Tuning a minibinder against SecB

A protein surface that mixes hydrophobic side chains with charged ones poses a double problem: a binder must cover the greasy parts without leaving buried charges unpaired. The site studied here, on the protein-export protein SecB from Pseudomonadota, was such a surface.

SecB sequence: MAETNTIEPTFEINQIYVKDLSFEAPNSPRIFTREYKLKYDHDFEVTQQPLDATNGIFESQLKWTVTAKTEDGDVAYVTECHQAGIFTLKGYDEETLNEMVKKACPQVLFPYLRETIGQMIAKGGFPAFYLPPVSIALMYENKNAVISRSDSGATG

Starting minibinder, 65 residues: SEILTDEQFEARVRRDFREMLSGFSPLMLEVLAKVNGFRSVDDYIDYMYDDYFDWEEEQHDLEHQ

Backbone model:
Amino acid sequence: MAETNTIEPTFEINQIYVKDLSFEAPNSPRIFTREYKLKYDHDFEVTQQPLDATNGIFESQLKWTVTAKTEDGDVAYVTECHQAGIFTLKGYDEETLNEMVKKACPQVLFPYLRETIGQMIAKGGFPAFYLPPVSIALMYENKNAVISRSDSGATG
Amino acid sequence: SEILTDEQFEARVRRDFREMLSGFSPLMLEVLAKVNGFRSVDDYIDYMYDDYFDWEEEQHDLEHQ
Repeated sequence: MAETNTIEPTFEINQIYVKDLSFEAPNSPRIFTREYKLKYDHDFEVTQQPLDATNGIFESQLKWTVTAKTEDGDVAYVTECHQAGIFTLKGYDEETLNEMVKKACPQVLFPYLRETIGQMIAKGGFPAFYLPPVSIALMYENKNAVISRSDSGATG
Repeated sequence: SEILTDEQFEARVRRDFREMLSGFSPLMLEVLAKVNGFRSVDDYIDYMYDDYFDWEEEQHDLEHQ
């Protein structure tokens, strides 16, 4: 009997942390004295940096900016979060490793980024806003998928 | 604006969730389930659906206050 000892792929989260966080609300307090409806713009970027490529250790960052404006174009707020993590990935072939680093790592980071951004918006005195649960892979292929889900007119 | 019945709302949410889920490969789901401490991919998918539904329900309630 020939038995193959295949090294099973491993995916480990070593640490999760915020590298950069900002919140600006240039038209507060005046914006609170009027009725407004906010429109949202999102921008995101995924980056990674090998820390020890031989041992499969990488830093992954999910960078996300939310800009909220009134219909008149006044900025309600701009908030940006750089959510990072250290991951150890072993036992993957090269193509699969690249896919895991580009898609799975930031997918792990997304709930942490979502919570942080939601907290900042609430601390700014604005209505509660949480990013929808999303597929980073779909967003990578279709940059505006998250924004299309926030249209309240389609549900009302 | 149109007000959906509970049945219509749930059907729309389930359809949208299935589209979001299509962005996850089987390997990715296995890895994500494991690193998040789920015993199976199906349990992880159930968790994601519950989170997605709760988010959709909260947005719906906020828009109709």

All structures and binding effects were predicted from computer-generated complexes, and none was measured. Each step edited the parent, meaning the best binder so far.

1. Asp51Phe and Trp55Tyr changed binder helix 3, where Asp51 formed a salt bridge with SecB Arg114 and Trp55 lay against SecB Pro132 and Pro133, hydrogen-bonding to the Tyr130 backbone. Predicted affinity declined from the parent's. Phe51 met Arg114 and Pro133, and Tyr55 retained both prolines, but both polar links vanished. Either loss could have mattered.

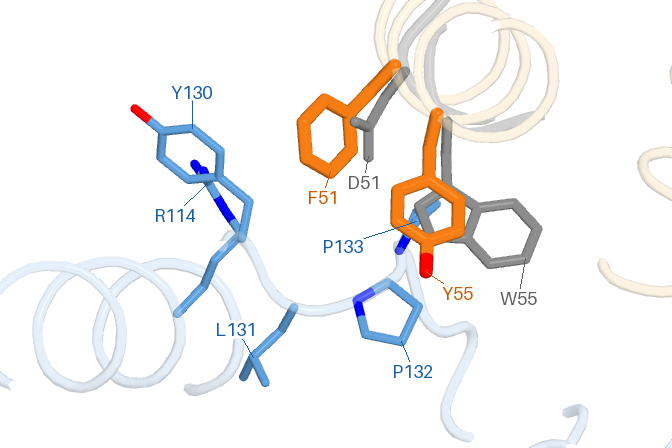
Asp51Phe and Trp55Tyr near SecB Arg114 and Tyr130 to Pro133, with the parent overlaid on the new pose, old side chains gray, new ones orange and target residues blue. Throughout, dashed lines are the polar contacts of just the one model drawn; only those that persist from model to model count as bonds in the text.

2. Phe24Arg replaced a loop ring that rested on SecB Gln107 and Ser135. It left a weaker predicted binder. The pose changed, with Arg24 pairing with SecB Asp93 and Glu95. The new salt bridges apparently could not make up for the ring's packing.

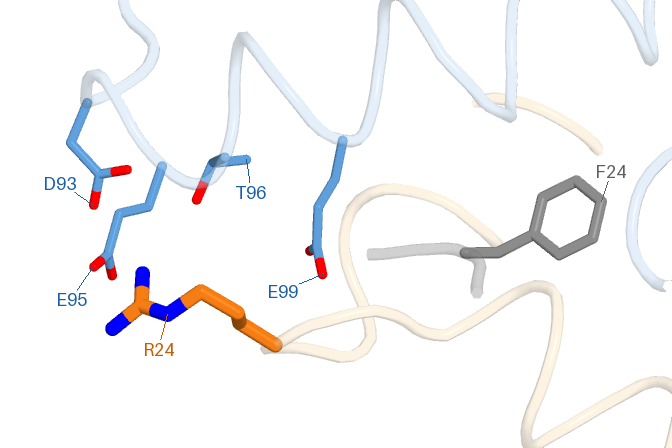
Phe24Arg near SecB Asp93, Glu95 and Glu99, with the parent overlaid on the new pose.

3. Met28Tyr altered a helix 2 contact with SecB Lys103 and Ala104. In this variant, modelled binding was weaker than in the parent. Tyr28 touched SecB Met100 and Lys103 but lost Ala104, suggesting that a rigid ring fitted this helix less well than flexible methionine.

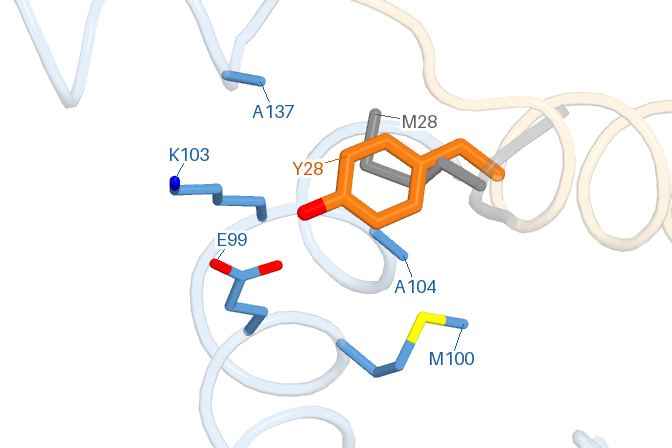
Met28Tyr beside SecB Met100, Lys103 and Ala104.

4. Glu63Gly removed a helix 3 side chain with no steady target partner. Computed affinity was essentially unchanged, and the parent stayed. Glycine found no partner either, as expected away from the interface.

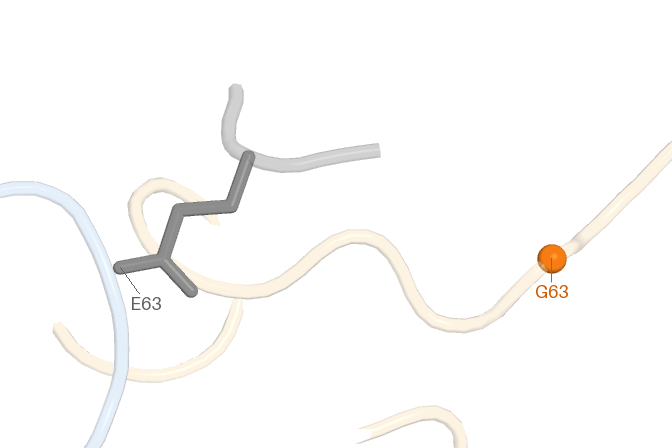
Glu63Gly, with the parent overlaid on the new pose and no SecB residue close enough to draw.

5. Val35Ile enlarged a helix 2 residue lying against SecB Phe11 and Ile13. Predicted affinity was neither clearly raised nor lowered, so valine remained. Isoleucine touched the same strand residues, and its extra carbon seemed to add little.

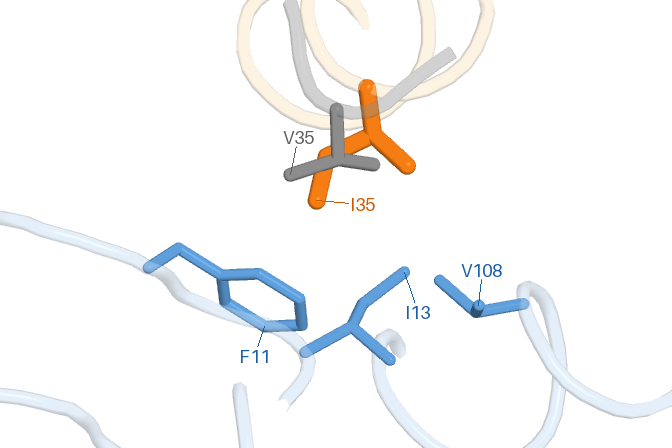
Val35Ile beside SecB Phe11, Ile13 and Val108.

6. Glu19Ile replaced a helix 1 acid that only grazed SecB Leu138. The prediction was an improvement, and this variant became the parent. Ile19 also just grazed Leu138, so contacts did not explain the gain. Removing a charge near a hydrophobic residue may have helped.

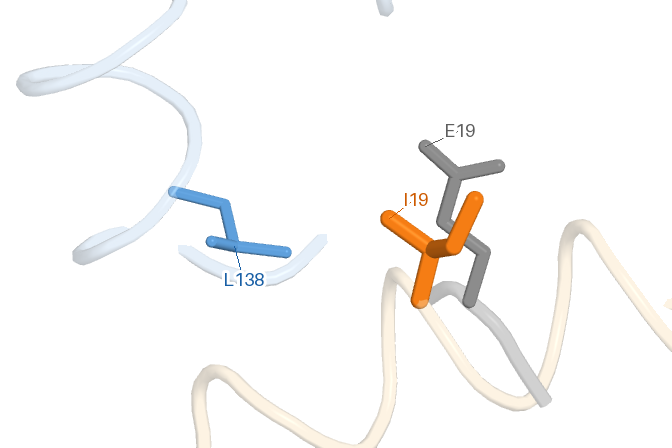
Glu19Ile near SecB Leu138.

7. Met20Leu came with Glu63Arg. Met20, in helix 1, sat against SecB Val134 and Ser135, while Glu63 brushed SecB Gly153. The pair made a stronger predicted binder, and both were carried forward. Leu20 additionally reached SecB Pro133, which binder Asp51 stopped touching, and the binder's Gly23 backbone gained a hydrogen bond to Ser135. Arg63 had no lasting contact. A better fit against the target loop was plausible, but neither edit was tested alone.

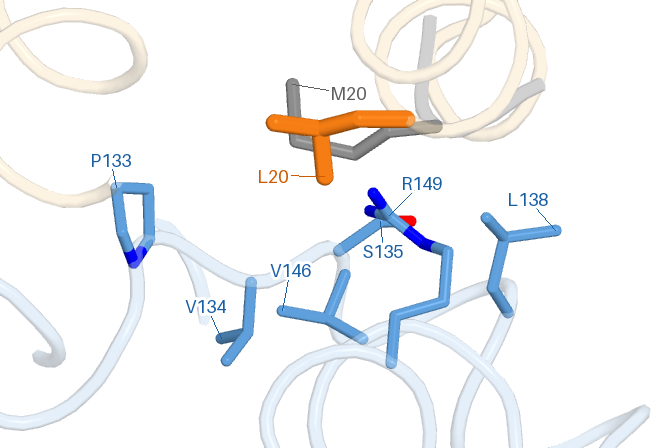
Met20Leu beside SecB Pro133, Val134 and Ser135.

8. Met28Trp revisited the methionine facing SecB Lys103 and Ala104. Modelled binding was far weaker than in the parent. Trp28 kept both partners and added SecB Met100 and Ala137. As with tyrosine, aromatic bulk probably suited this space poorly, however many neighbors it touched.

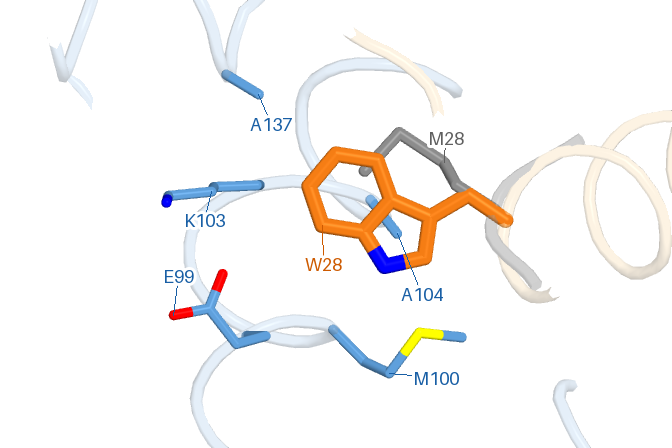
Met28Trp among SecB Met100, Lys103, Ala104 and Ala137.

9. Glu56Met replaced a helix 3 acid whose initial salt bridge with SecB Arg149 had dwindled to a glancing contact. Expected affinity was about the same, and the edit was dropped. Met56 made no steady contact, suggesting that this position contributed little.

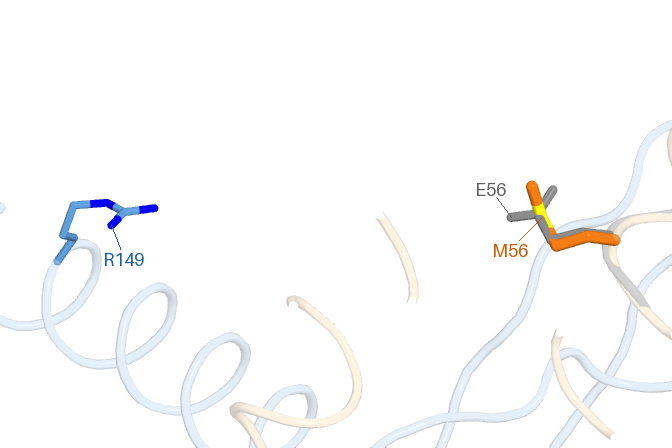
Glu56Met near SecB Arg149.

10. Phe24Ser and Leu32Met changed two neighbors of SecB Gln107. Phe24 also touched SecB Ser135, and Leu32, in helix 2, touched SecB Val108. Predicted affinity was sharply lowered. No reliable pose emerged, so new contacts could not be read. Losing the ring was a possible cause, but Leu32Met could not be excluded.

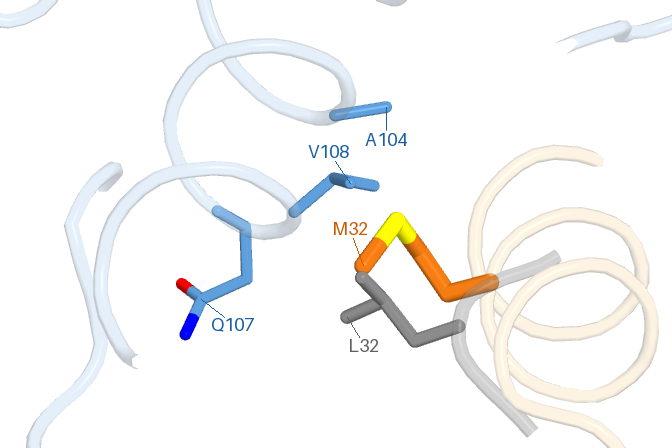
Leu32Met near SecB Ala104, Gln107 and Val108.

11. Ser25Tyr, in the loop, and Gln59Leu, in helix 3, replaced residues without stable target contacts. Computed affinity declined steeply. The variant could not be placed with confidence, and contacts offered no explanation. Either edit might have disturbed the binder's own shape.

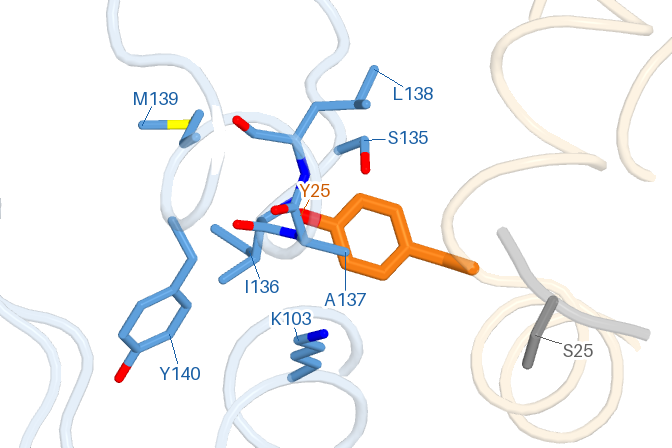
Ser25Tyr overlaid on the parent's pose, near SecB Lys103 and Ser135 to Tyr140.

12. Ile19Tyr put a ring where isoleucine skimmed SecB Leu138. It left an about equally good predicted binder, so isoleucine stayed. Tyr19 leaned on Leu138 and hydrogen-bonded to SecB Asn142. Perhaps shedding the original glutamate mattered more than which uncharged residue followed.

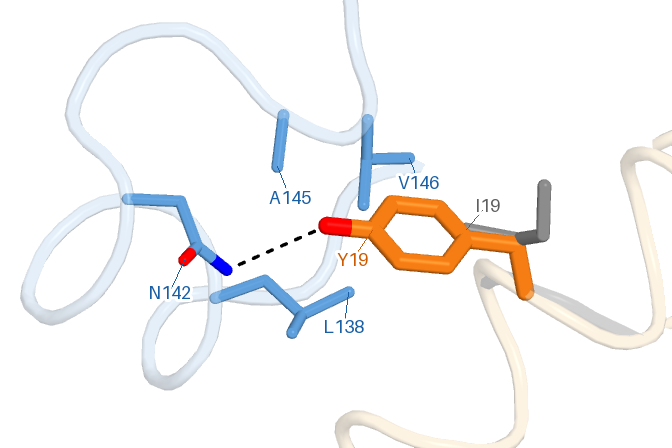
Ile19Tyr beside SecB Leu138 and Asn142.

13. Asp51Leu swapped the partner of SecB Arg114 for a similarly shaped hydrocarbon. Modelled binding was far weaker. Leu51 touched SecB Pro133, the salt bridge disappeared and the pose shifted. Binder Leu20 lost Pro133, Gly23 lost its hydrogen bond, and Leu32 lost SecB Val108. The charge pair may have helped position the binder.

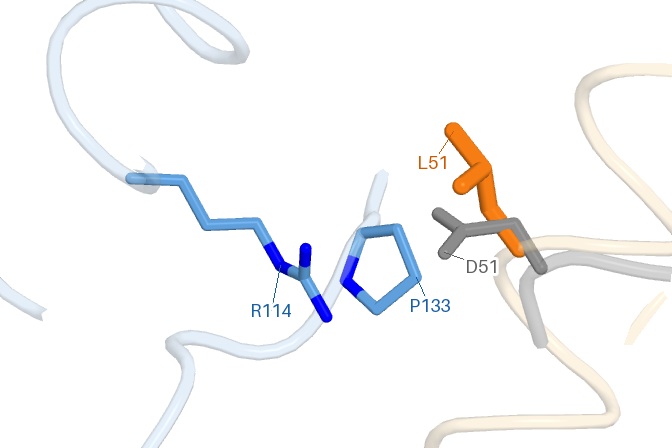
Asp51Leu beside SecB Arg114 and Pro133.

14. Asp51Phe, now made alone, replaced the same partner of SecB Arg114. Predicted affinity was reduced. The ring lay against Arg114 and Pro133, while binder Trp55 lost its packing against SecB Tyr130. Covering the arginine seemed a poor substitute for pairing with its charge.

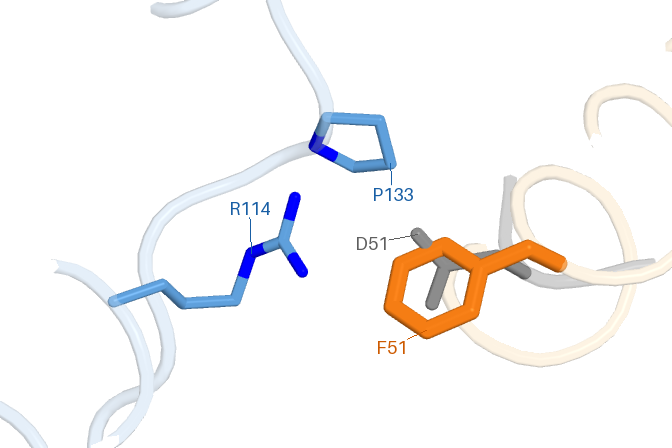
Asp51Phe beside SecB Arg114 and Pro133.

15. Glu30Val changed a helix 2 residue with no steady partner, and Asp51Glu lengthened the acid facing SecB Arg114. Relative to the parent, computed affinity was lowered. Val30 made no lasting contact, Glu51 lost the bridge and merely brushed SecB Pro133, and Trp55 again lost packing against SecB Tyr130. Side-chain length probably mattered alongside charge, though the edits were not separated.

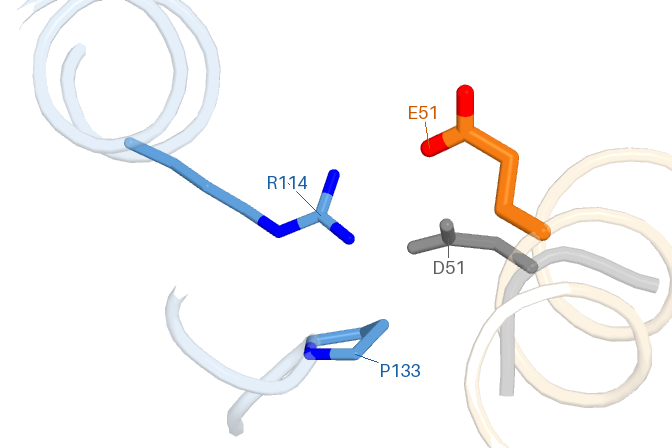
Asp51Glu beside SecB Arg114 and Pro133.

16. Leu27Val shortened a helix 2 residue touching SecB Tyr92 and Met100. The prediction showed no real departure from the parent, which was retained. Val27 kept only Met100, while binder Ser25 and Met28 gained contacts with SecB Glu99, possibly offsetting the loss.

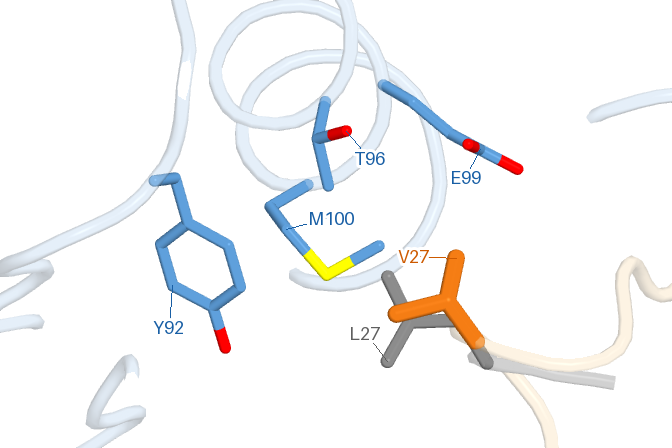
Leu27Val near SecB Tyr92, Glu99 and Met100.

17. Tyr52Leu replaced a helix 3 ring that rested on SecB Pro133 and hydrogen-bonded to SecB Arg149. It gave a stronger predicted binder, which became the parent. Leu52 gave up that bond but touched SecB Pro133 and Val146. The pose shifted, bringing binder Asp16 and Ile19 against SecB Ala145, and Asp51 against Pro133. The smaller hydrophobic side chain likely let the surfaces settle together.

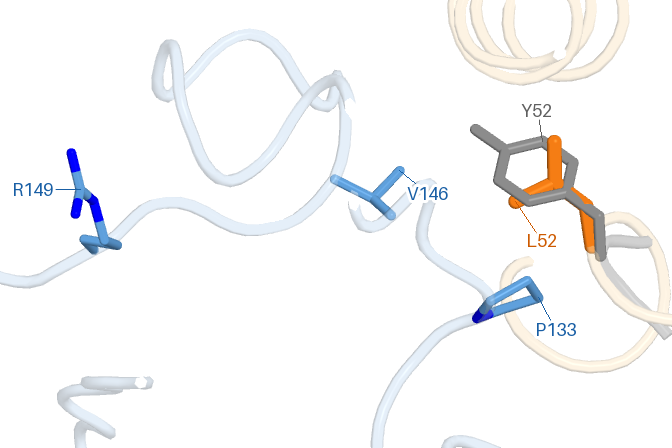
Tyr52Leu beside SecB Pro133, Val146 and Arg149.

18. Phe24Tyr added a hydroxyl to the ring on SecB Gln107 and Ser135, while Glu30Ser changed a residue without a steady partner. Modelled binding was about as strong as in the parent, and neither edit was kept. Tyr24 preserved the packing and hydrogen-bonded to Gln107 and the SecB Val134 backbone, while Ser30 stayed unengaged. The new bonds may only have repaid the cost of taking the hydroxyl out of water.

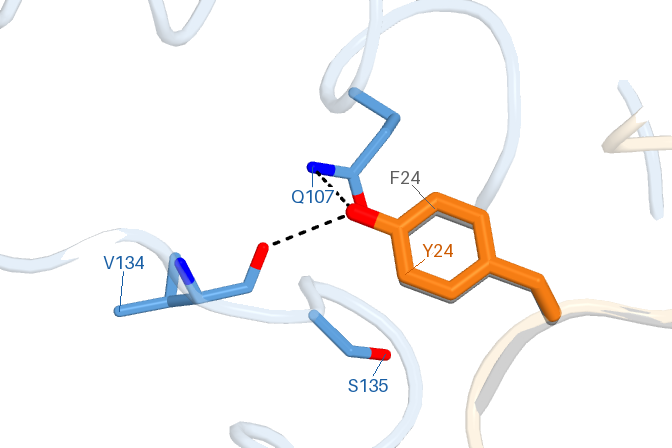
Phe24Tyr beside SecB Gln107, Val134 and Ser135.

The best design came from step 17 and carried Glu19Ile, Met20Leu, Tyr52Leu and Glu63Arg. Its predicted binding was far better than the starting design's, and its interface was modelled with confidence.

Final sequence: SEILTDEQFEARVRRDFRILLSGFSPLMLEVLAKVNGFRSVDDYIDYMYDDLFDWEEEQHDLRHQ

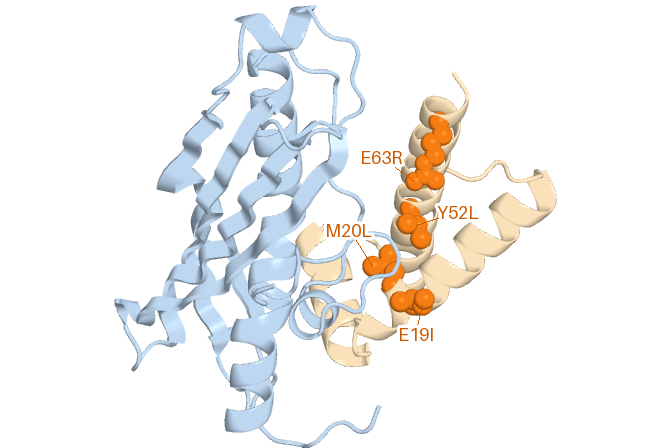
The final complex, with SecB pale blue, the binder pale orange and side chains that differ from the start as orange spheres.

Against this target, the predictions favored a largely hydrophobic face with a few well-placed polar links. Leucines at binder positions 20 and 52, together with Trp55, covered the SecB loop around Pro133, and an uncharged residue suited position 19. In helix 2, nonaromatic hydrophobic residues at 27, 28, 31, 32 and 35 covered SecB Phe11, Ile13 and the helical stretch from Met100 to Val108. Binder position 24 did best with an aromatic ring, and position 51 with aspartate paired to SecB Arg114.

The predictions argued against rings at 28, against replacing Asp51, and against removing the ring at 24. Extra contacts or hydrogen bonds alone did not ensure a predicted gain, and positions without target contacts were not always safe to edit.